# Design review: a minibinder against a Methanomicrobia DUF3786 domain-containing protein

Target sequence: MATLTHGGEYACAFELKLLDWERYSHDEDTDIKTVPLGEAYTLWVKYRMELRVGDGILYKSAKETTLVLEDIKRLIEELQQLADGSKDEVAFDPIEPDFGLVIRRLSKSSLIFDVDVWIDFPNQVSCFYGGYGPGLYFWVDASDIERFASQLGAELHAIFYGMKREEI

Starting minibinder, 77 residues: GKRKPDIKEVLREENTEVSVAIKEVAYSLTKGEKVTIEEVKERIKDLPEDKQEEILDIAEELLEKGPGFVSEFIFRR

Structure prediction before any mutation:
């Protein structure tokens, strides 16, 4: 489970659980079918998501959804760059998103970031613009971002590289 | 003349020197930290005096309202 949160008992949280992968298949796109296994744009990652405030669930995925592997890899890299100061903003822009995520440093000198996260189902949400889906706006620091990126990386590694749990 | 901005409007606006300072106070409150007006004064001491006064007026109200007010705000998008 990867969790973006400011921490504490009543903290806001955005959670992603990466579950498995599947090979993209599209009847009209035979070039994708011939791409070798392991090419990032041919693999999709199944995941679930949750918005939470303390113990309260604001939103929880009813079913699995998917993201392109390369989009998740880029998100992890950009989150790490945000945390180490190489970037001031991450605006997650995947192919066919089911959620929006923007994390922005408050200012060049600030150690704090705003997080704007919302649920966004194309064709299932009445309005994509203006943030009409369930969402949270809260603040985190660099260590919260780094932890989220690290947790995503660990989950991704486990589903693609067969990493066994370290336990004897 | 000097209408005091609504705290919720400040917390939602584009990041300016004023709104950033107030958002940093709000963040500290959500972490459960005790924030004093003296600490806020130290954080903003290098800003122009007019911005310092604006920030302090808003910060005093935010600190009086406390972390519960901030928690209510973060549900809204």
């Amino acid at each position: 489970m990867a969790t973006l949160t400011h921490g504490g008992e009543y903290a806001c949280a955005f959670e992603l659980k990466l579950l498995d992968w599947e090979r993209y298949s599209h009847d009209e796109d035979t070039d994708i079918k011939t791409v070798p296994l392991g090419e990032a744009y041919t693999l999709w990652v199944k995941y679930r998501m949750e918005l939470r405030v303390g113990d309260g669930i604001l939103y929880k995925s009813a079913k699995e959804t998917t993201l392109v592997l390369e989009d998740i890899k880029r998100l992890i890299e950009e989150l790490q760059q945000l945390a180490d100061g190489s970037k001031d903003e991450v605006a997650f822009d995947p192919i066919e998103p089911d959620f929006g995520l923007v994390i922005r440093r408050l200012s060049k000198s600030s150690l704090i970031f705003d997080v704007d996260v919302w649920i966004d189902f194309p064709n299932q949400v009445s309005c994509f613009y203006g943030g009409y889906g369930p969402g949270l706006y809260f603040w985190v620091d660099a260590s919260d971002i780094e932890r989220f990126a690290s947790q995503l990386g660990a989950e991704l590694h486990a589903i693609f590289y067969g990493m066994k749990r370290e336990e004897i | 003349g000097k209408r005091k901005p609504d705290i919720k409007e400040v917390l939602r606006e584009e990041n300016t020197e004023v709104s950033v300072a107030i958002k940093e106070v709000a963040y500290s409150l959500t972490k459960g930290e005790k924030v004093t007006i003296e600490e806020v004064k130290e954080r903003i001491k290098d800003l122009p005096e007019d911005k310092q006064e604006e920030i302090l007026d808003i910060a005093e109200e935010l600190l009086e309202k406390g972390p519960g007010f901030v928690s209510e705000f973060i549900f809204r998008r």

The site lay mainly on the target's β-strands. It combined aromatic residues (Trp118, Tyr137, Trp139), aliphatic ones (Val53, Leu106, Ile112) and charged ones (Arg104, Asp114, Asp116), with loops contributing His6, Tyr10 and Asp141. The starting binder met this surface chiefly through helix 2, helix 5 and its C-terminal tail.

All structures and binding changes described here were computed, not measured in the lab.

## 1. Glu14Phe/Thr30Leu

In the starting binder, loop residue Glu14 made no lasting contact, and Thr30 on helix 2 grazed target His6. The predicted verdict on Glu14Phe/Thr30Leu was improved binding, and this variant became the working design.

Phe14 lay against target Arg104, while Leu30 met target Tyr10 and Trp139 and formed a backbone hydrogen bond with Tyr10. Binder Arg76 gained a salt bridge to target Asp116, and binder Asn15 let go of target Leu106. Larger nonpolar side chains probably covered more of the site, though neither mutation was tested alone.

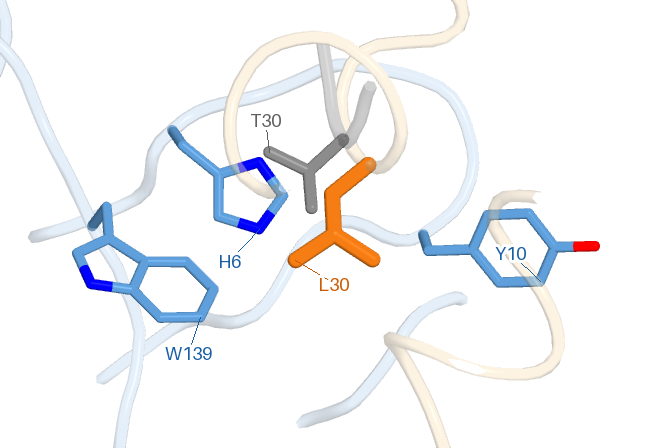
Thr30Leu beside target His6, Tyr10 and Trp139, with the old side chain gray, the new one orange and target residues blue. The close-ups each come from a single predicted structure, whose polar contacts are dashed; some don't hold up in repeat predictions, and the text doesn't count them.

## 2. Ser71Val/Arg77Gln

Ser71 on binder helix 5 only brushed target Tyr10, and Arg77 in the tail now rested on target Tyr132. When Ser71Val/Arg77Gln was introduced into the working design, predicted binding improved, and both mutations were carried forward.

Val71 packed against target Tyr10, whereas Gln77 had no persistent partner. Valine plausibly suited the aromatic ring better than a small polar serine, but the gain could have come from either change.

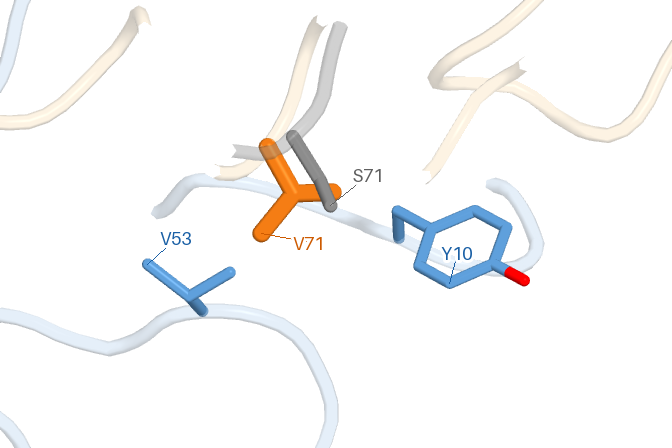
Ser71Val with target Tyr10 and Val53.

## 3. Asn15Leu/Glu24Lys

Binder loop residue Asn15 touched target Ser107. Glu24 on helix 2 hydrogen-bonded to target Ser110 and lay against Ile112. With Asn15Leu/Glu24Lys introduced, predicted affinity fell sharply, and the working design stood.

The variant could not be placed reliably on the target. Reversing the charge at position 24 may have disturbed that edge of the interface, although losing Asn15 could equally have been responsible.

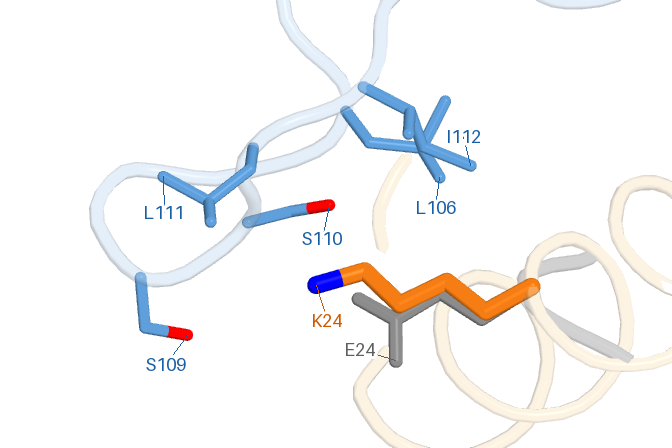
Glu24Lys laid onto the earlier design's pose, near target Leu106, Ser109, Ser110, Leu111 and Ile112.

## 4. Lys65Gly

Lys65 on binder helix 4 had no regular contact with the target. What Lys65Gly produced was tighter predicted binding, and it joined the working design.

Gly65 made no lasting contact either. Elsewhere, binder Leu11 gained a backbone hydrogen bond to target Tyr137, and binder Val71 and Ile74 reached target Val53 and Trp139, respectively. Binder Glu24, Leu30 and Lys31 lost hydrogen bonds. The benefit was presumably indirect: glycine allows backbone angles that other residues resist, which may have let neighboring helix 5 settle differently.

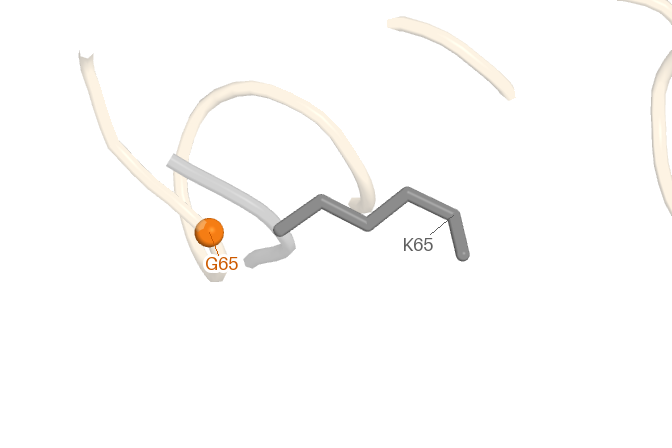
Lys65Gly, with no target residue close enough to be drawn.

## 5. Leu11Lys/Gly68Pro

Besides its backbone bond to target Tyr137, Leu11 on binder helix 1 leaned on target Trp139. Gly68 on helix 5 skimmed target Tyr10. The effect of Leu11Lys/Gly68Pro on predicted binding was strongly negative, and the pair was dropped.

The binder shifted on the target. Pro68 packed against target Tyr10, but Lys11 kept neither of leucine's contacts and only grazed target Arg104. A charged side chain was probably a poor substitute beside the tryptophan, though proline's rigidity may also have moved the binder.

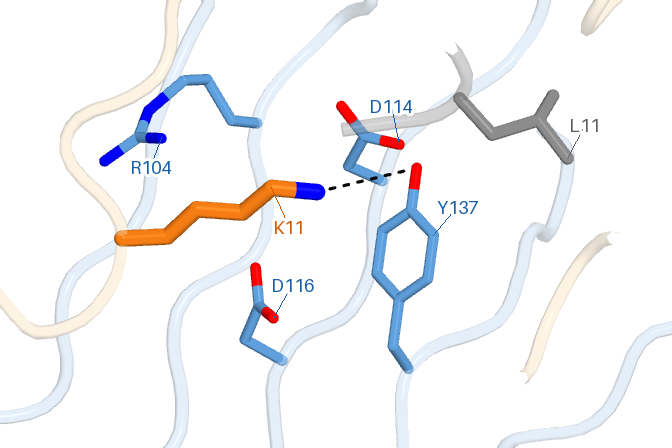
Leu11Lys with target Arg104, Asp114, Asp116 and Tyr137, the old binder laid onto the new pose.

## 6. Tyr27Val

Tyr27 on binder helix 2 nestled among target His6, Ile112, Trp139 and Val140 and hydrogen-bonded to Asp141. Tyr27Val greatly weakened predicted binding and was not kept.

Val27 still touched target His6 and Trp139 but no longer reached Ile112, Val140 or Asp141. A new salt bridge from binder Lys31 to target Asp141 did not compensate. The position appeared to need tyrosine's long ring, its hydroxyl, or both.

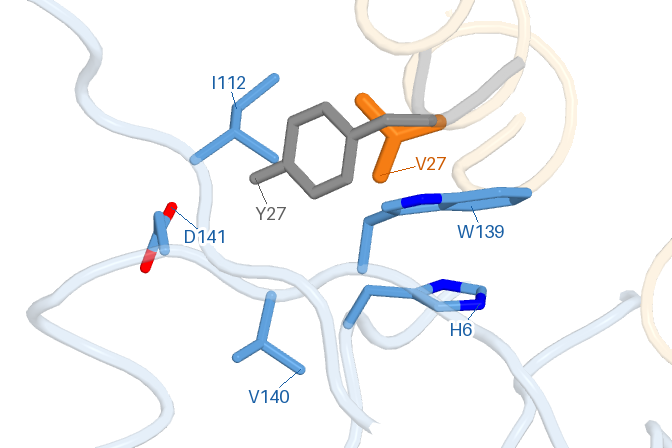
Tyr27Val with target His6, Ile112, Trp139, Val140 and Asp141.

## 7. Asn15Tyr/Arg76Phe

Binder Asn15 sat against target Ser107. In the tail, Arg76 formed a salt bridge with target Asp116, lay on Trp118 and shared a backbone hydrogen bond with Gly135. The computed verdict on Asn15Tyr/Arg76Phe was much worse binding, so the working design stayed.

No dependable pose emerged. Phenylalanine cannot pair with a carboxylate, making the salt bridge a likely casualty, but the bulkier residue at position 15 may have contributed.

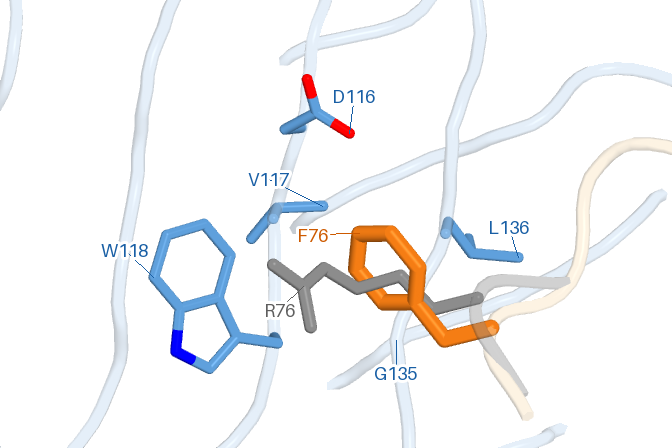
Arg76Phe with target Asp116, Val117, Trp118, Gly135 and Leu136.

## 8. Tyr27Val/Lys31Pro

On binder helix 2, Tyr27 spanned the patch around target Trp139, and Lys31, a turn further along, touched target His6. When Tyr27Val/Lys31Pro was introduced, modelled binding was severely weakened, and the variant was set aside.

Unlike Tyr27Val alone, the pair gave no trustworthy placement. Proline lacks the backbone NH used in helical hydrogen bonding, so it may have added distortion to the loss of the tyrosine.

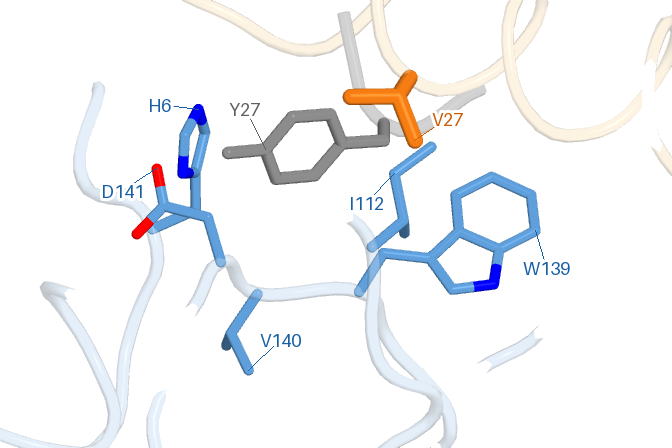
Tyr27Val in the double variant, with target His6, Ile112, Trp139, Val140 and Asp141.

## 9. Ala26Leu/Arg76Gln

Ala26 on binder helix 2 lay against target Trp139, while binder Arg76 paired with target Asp116. With Ala26Leu/Arg76Gln introduced, expected affinity fell steeply, and neither mutation was retained.

The modelled complex was too uncertain to show new contacts. Leucine may have crowded the tryptophan where a methyl group had fitted, and glutamine lacked arginine's charge. Their effects could not be separated.

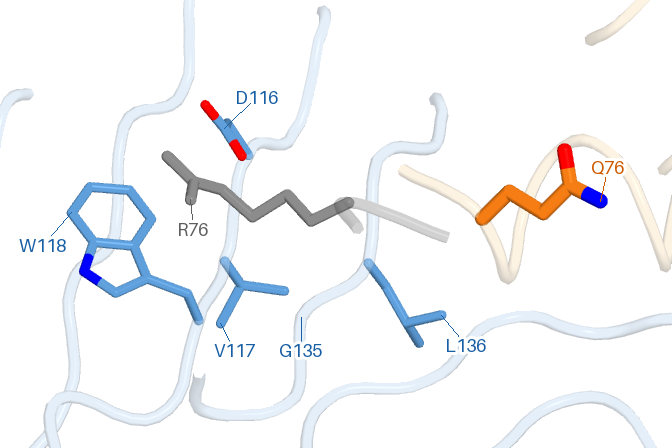
Arg76Gln laid onto the earlier design's pose, with target Asp116, Val117, Trp118, Gly135 and Leu136.

## 10. Lys31Leu

Binder Lys31 rested against His6 in the target's N-terminal loop. What Lys31Leu produced was far weaker predicted binding, so lysine stayed.

Leu31 only brushed target His6 and Gly7. A long, flexible, positive side chain may have suited this spot near target Asp141, but the small change in contacts did not explain so large a loss.

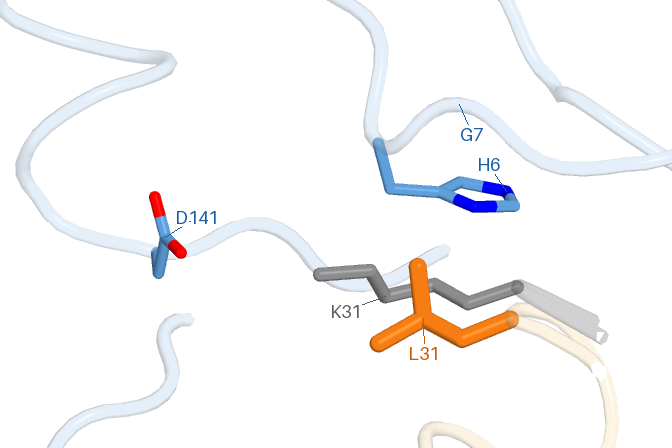
Lys31Leu with target His6, Gly7 and Asp141.

## 11. Leu30Met

Leu30 on binder helix 2 by now contacted target His6 and Trp139. The effect of Leu30Met on predicted binding was roughly neutral, and the working design kept leucine.

Met30 lay against target Tyr10 instead, and binder Ile74 lost touch with target Cys12. With several rings nearby, a similarly sized nonpolar residue could apparently trade partners at little cost.

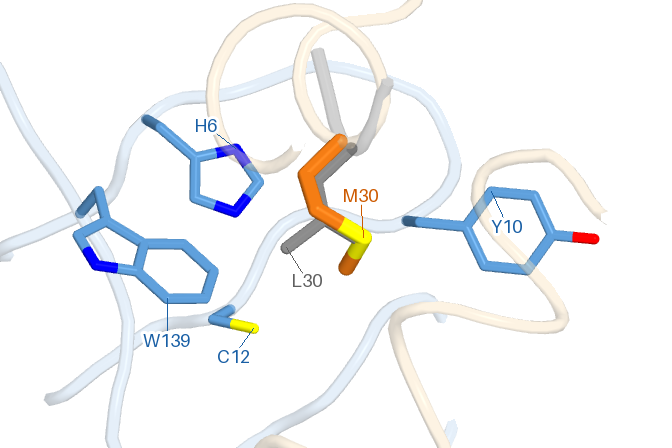
Leu30Met with target His6, Tyr10, Cys12 and Trp139.

## 12. Ala26Pro/Gln77His

Binder Ala26 faced target Trp139, and the terminal Gln77 lightly touched target Tyr132 and Gly133. Ala26Pro/Gln77His drastically weakened predicted binding and was discarded.

No convincing bound arrangement was found. A proline within helix 2 could have distorted the segment carrying binder Lys23 and Tyr27, although a cost from the histidine could not be excluded.

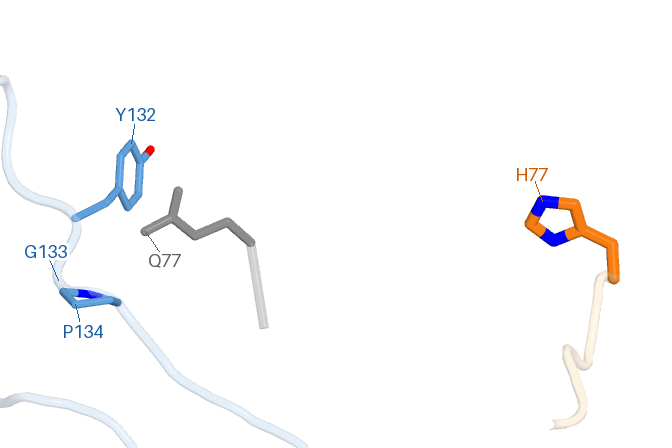
Gln77His laid onto the earlier design's pose, beside target Tyr132, Gly133 and Pro134.

## 13. Phe14Met/Tyr27Ile

Binder Phe14 lay on target Arg104, and binder Tyr27 reached past target Trp139 to Asp141. The predicted verdict on Phe14Met/Tyr27Ile was far poorer binding, and both aromatic residues stayed.

The binder's position was left unresolved. Isoleucine, like valine, is β-branched and lacks a ring and hydroxyl, so it probably fell short in the same way. Methionine also gave up any cation–π attraction to the target arginine.

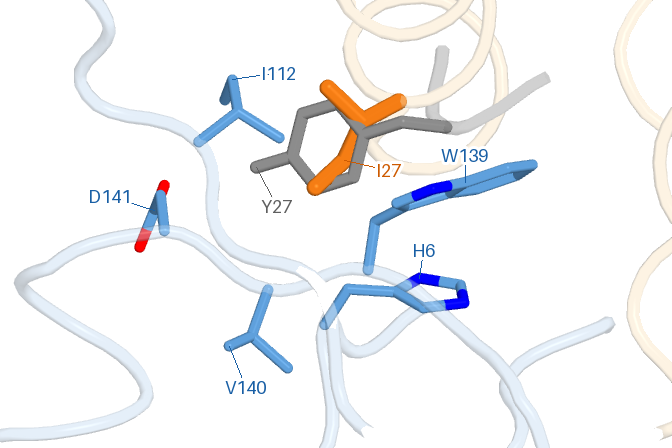
Tyr27Ile with target His6, Ile112, Trp139, Val140 and Asp141.

## 14. Lys23Glu/Glu24Asn

Lys23 on binder helix 2 ran along target Leu106 and Trp139, formed a salt bridge with Asp114 and hydrogen-bonded to Tyr137. Binder Glu24 touched target Ile112. When Lys23Glu/Glu24Asn was introduced, computed binding was greatly weakened, and the pair was rejected.

There was no reliable pose to inspect. Glutamate at position 23 would have faced target Asp114 with a like charge, a plausible cause, though the neighboring mutation may also have mattered.

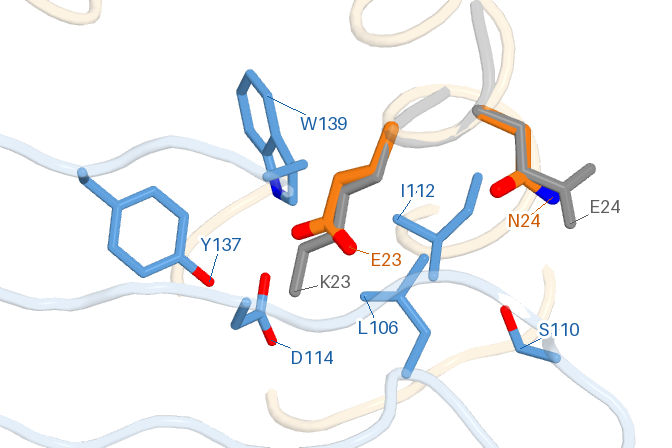
Lys23Glu/Glu24Asn laid onto the earlier design's pose, with target Leu106, Ser110, Ile112, Asp114, Tyr137 and Trp139.

## 15. Arg76Asn

Arg76 linked the binder's tail to target Asp116, Trp118 and Gly135. With Arg76Asn introduced, predicted affinity fell heavily, and arginine was retained.

This mutation alone left the binder without a credible placement. Asparagine, like phenylalanine and glutamine before it, is uncharged, suggesting that the position needed a long cationic side chain able to lie on target Trp118 and reach Asp116.

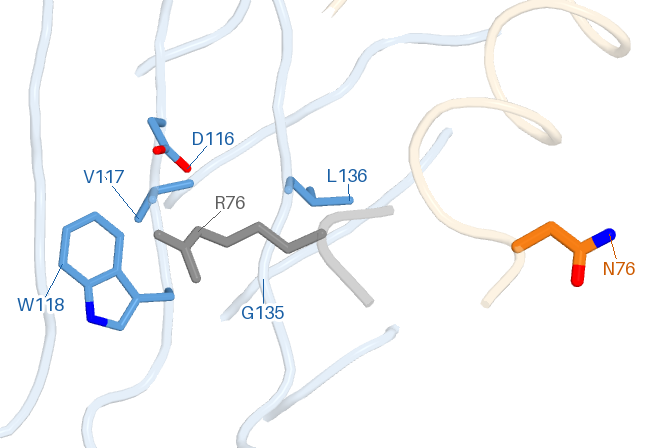
Arg76Asn laid onto the earlier design's pose, with target Asp116, Val117, Trp118, Gly135 and Leu136.

## 16. Gln77Ile

Gln77, the binder's last residue, made only glancing contact with target Tyr132 and Gly133. What Gln77Ile produced was weaker predicted binding, and it was not adopted.

Ile77 found no stable partner. A polar residue may have been better suited to this loosely engaged chain end, but the contacts offered no clear explanation.

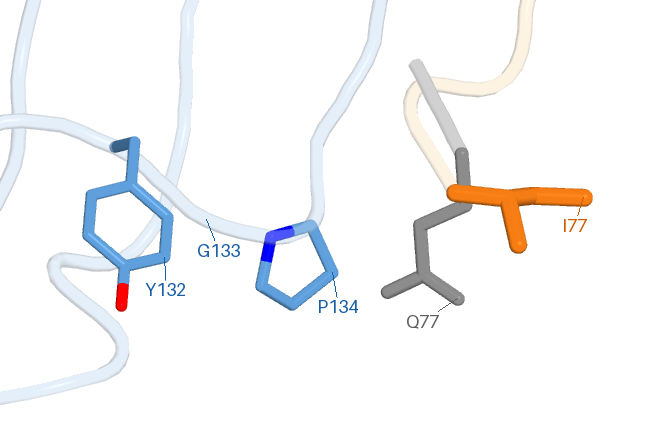
Gln77Ile with target Tyr132, Gly133 and Pro134.

## 17. Lys23Ala/Glu24Asp

Binder Lys23 engaged target Leu106, Asp114, Tyr137 and Trp139, while binder Glu24 rested on target Ile112. The effect of Lys23Ala/Glu24Asp on modelled binding was strongly negative, leaving the working design unchanged.

The bound arrangement was uncertain. Neither charge was reversed here, so simply removing lysine's salt bridge and packing may have been enough, although shortening residue 24 remained a possible cause.

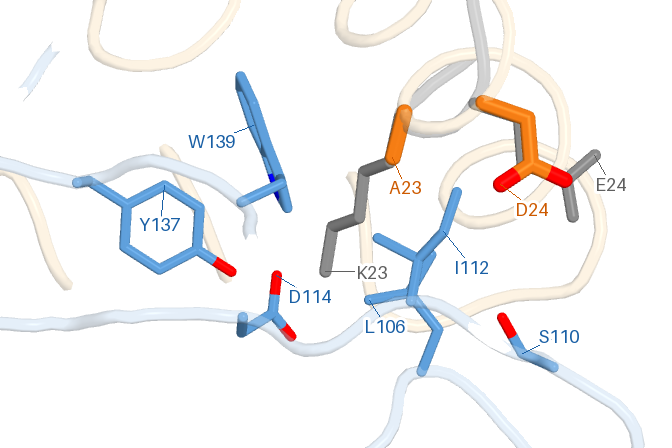
Lys23Ala/Glu24Asp laid onto the earlier design's pose, with target Leu106, Ser110, Ile112, Asp114, Tyr137 and Trp139.

## The final design

The best design was variant 4, carrying Glu14Phe/Thr30Leu/Lys65Gly/Ser71Val/Arg77Gln. Its predicted binding was far better than the starting binder's, and its interface was modelled with confidence.

Final sequence: GKRKPDIKEVLREFNTEVSVAIKEVAYSLLKGEKVTIEEVKERIKDLPEDKQEEILDIAEELLEGGPGFVVEFIFRQ

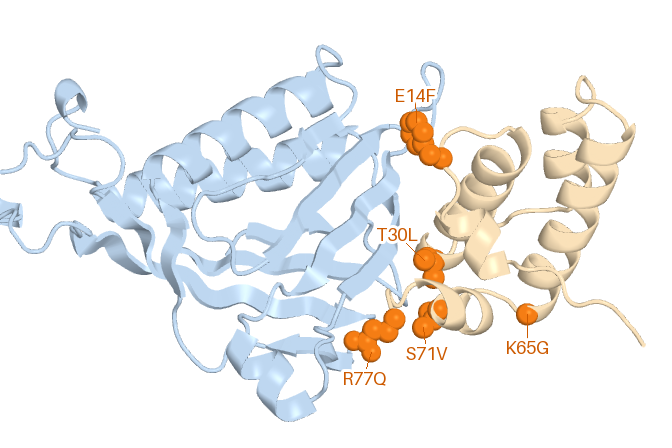
The whole final complex, with the target pale blue, the binder pale orange and side chains that differ from the start as orange spheres.

## What this target wants from a binder

The predictions favored a binder that laid helix 2 over target Trp139 and answered the site's aspartates with complementary side chains. Single mutations gave the clearest support for binder Tyr27, reaching target Asp141; binder Arg76, engaging target Asp116 and Trp118; and binder Lys31, beside target His6. Paired mutations suggested, less firmly, keeping the binder's Lys23 opposite target Asp114, along with its nonpolar Leu11, small Ala26 and polar Asn15 and Glu24.

Around that core, the favored binder had an aromatic residue at 14, leucine or methionine at 30, valine at 71, glutamine at 77 and, away from the target, glycine at 65. Its Ile74 and Phe75 covered target Val53 and Leu136 but were never varied.

The predictions argued against short branched residues at binder position 27, uncharged ones at 76, leucine at 31 and isoleucine at 77. On the evidence of paired mutations only, they also disfavored removing the positive charge at 23, adding one at 11, or placing proline in helix 2.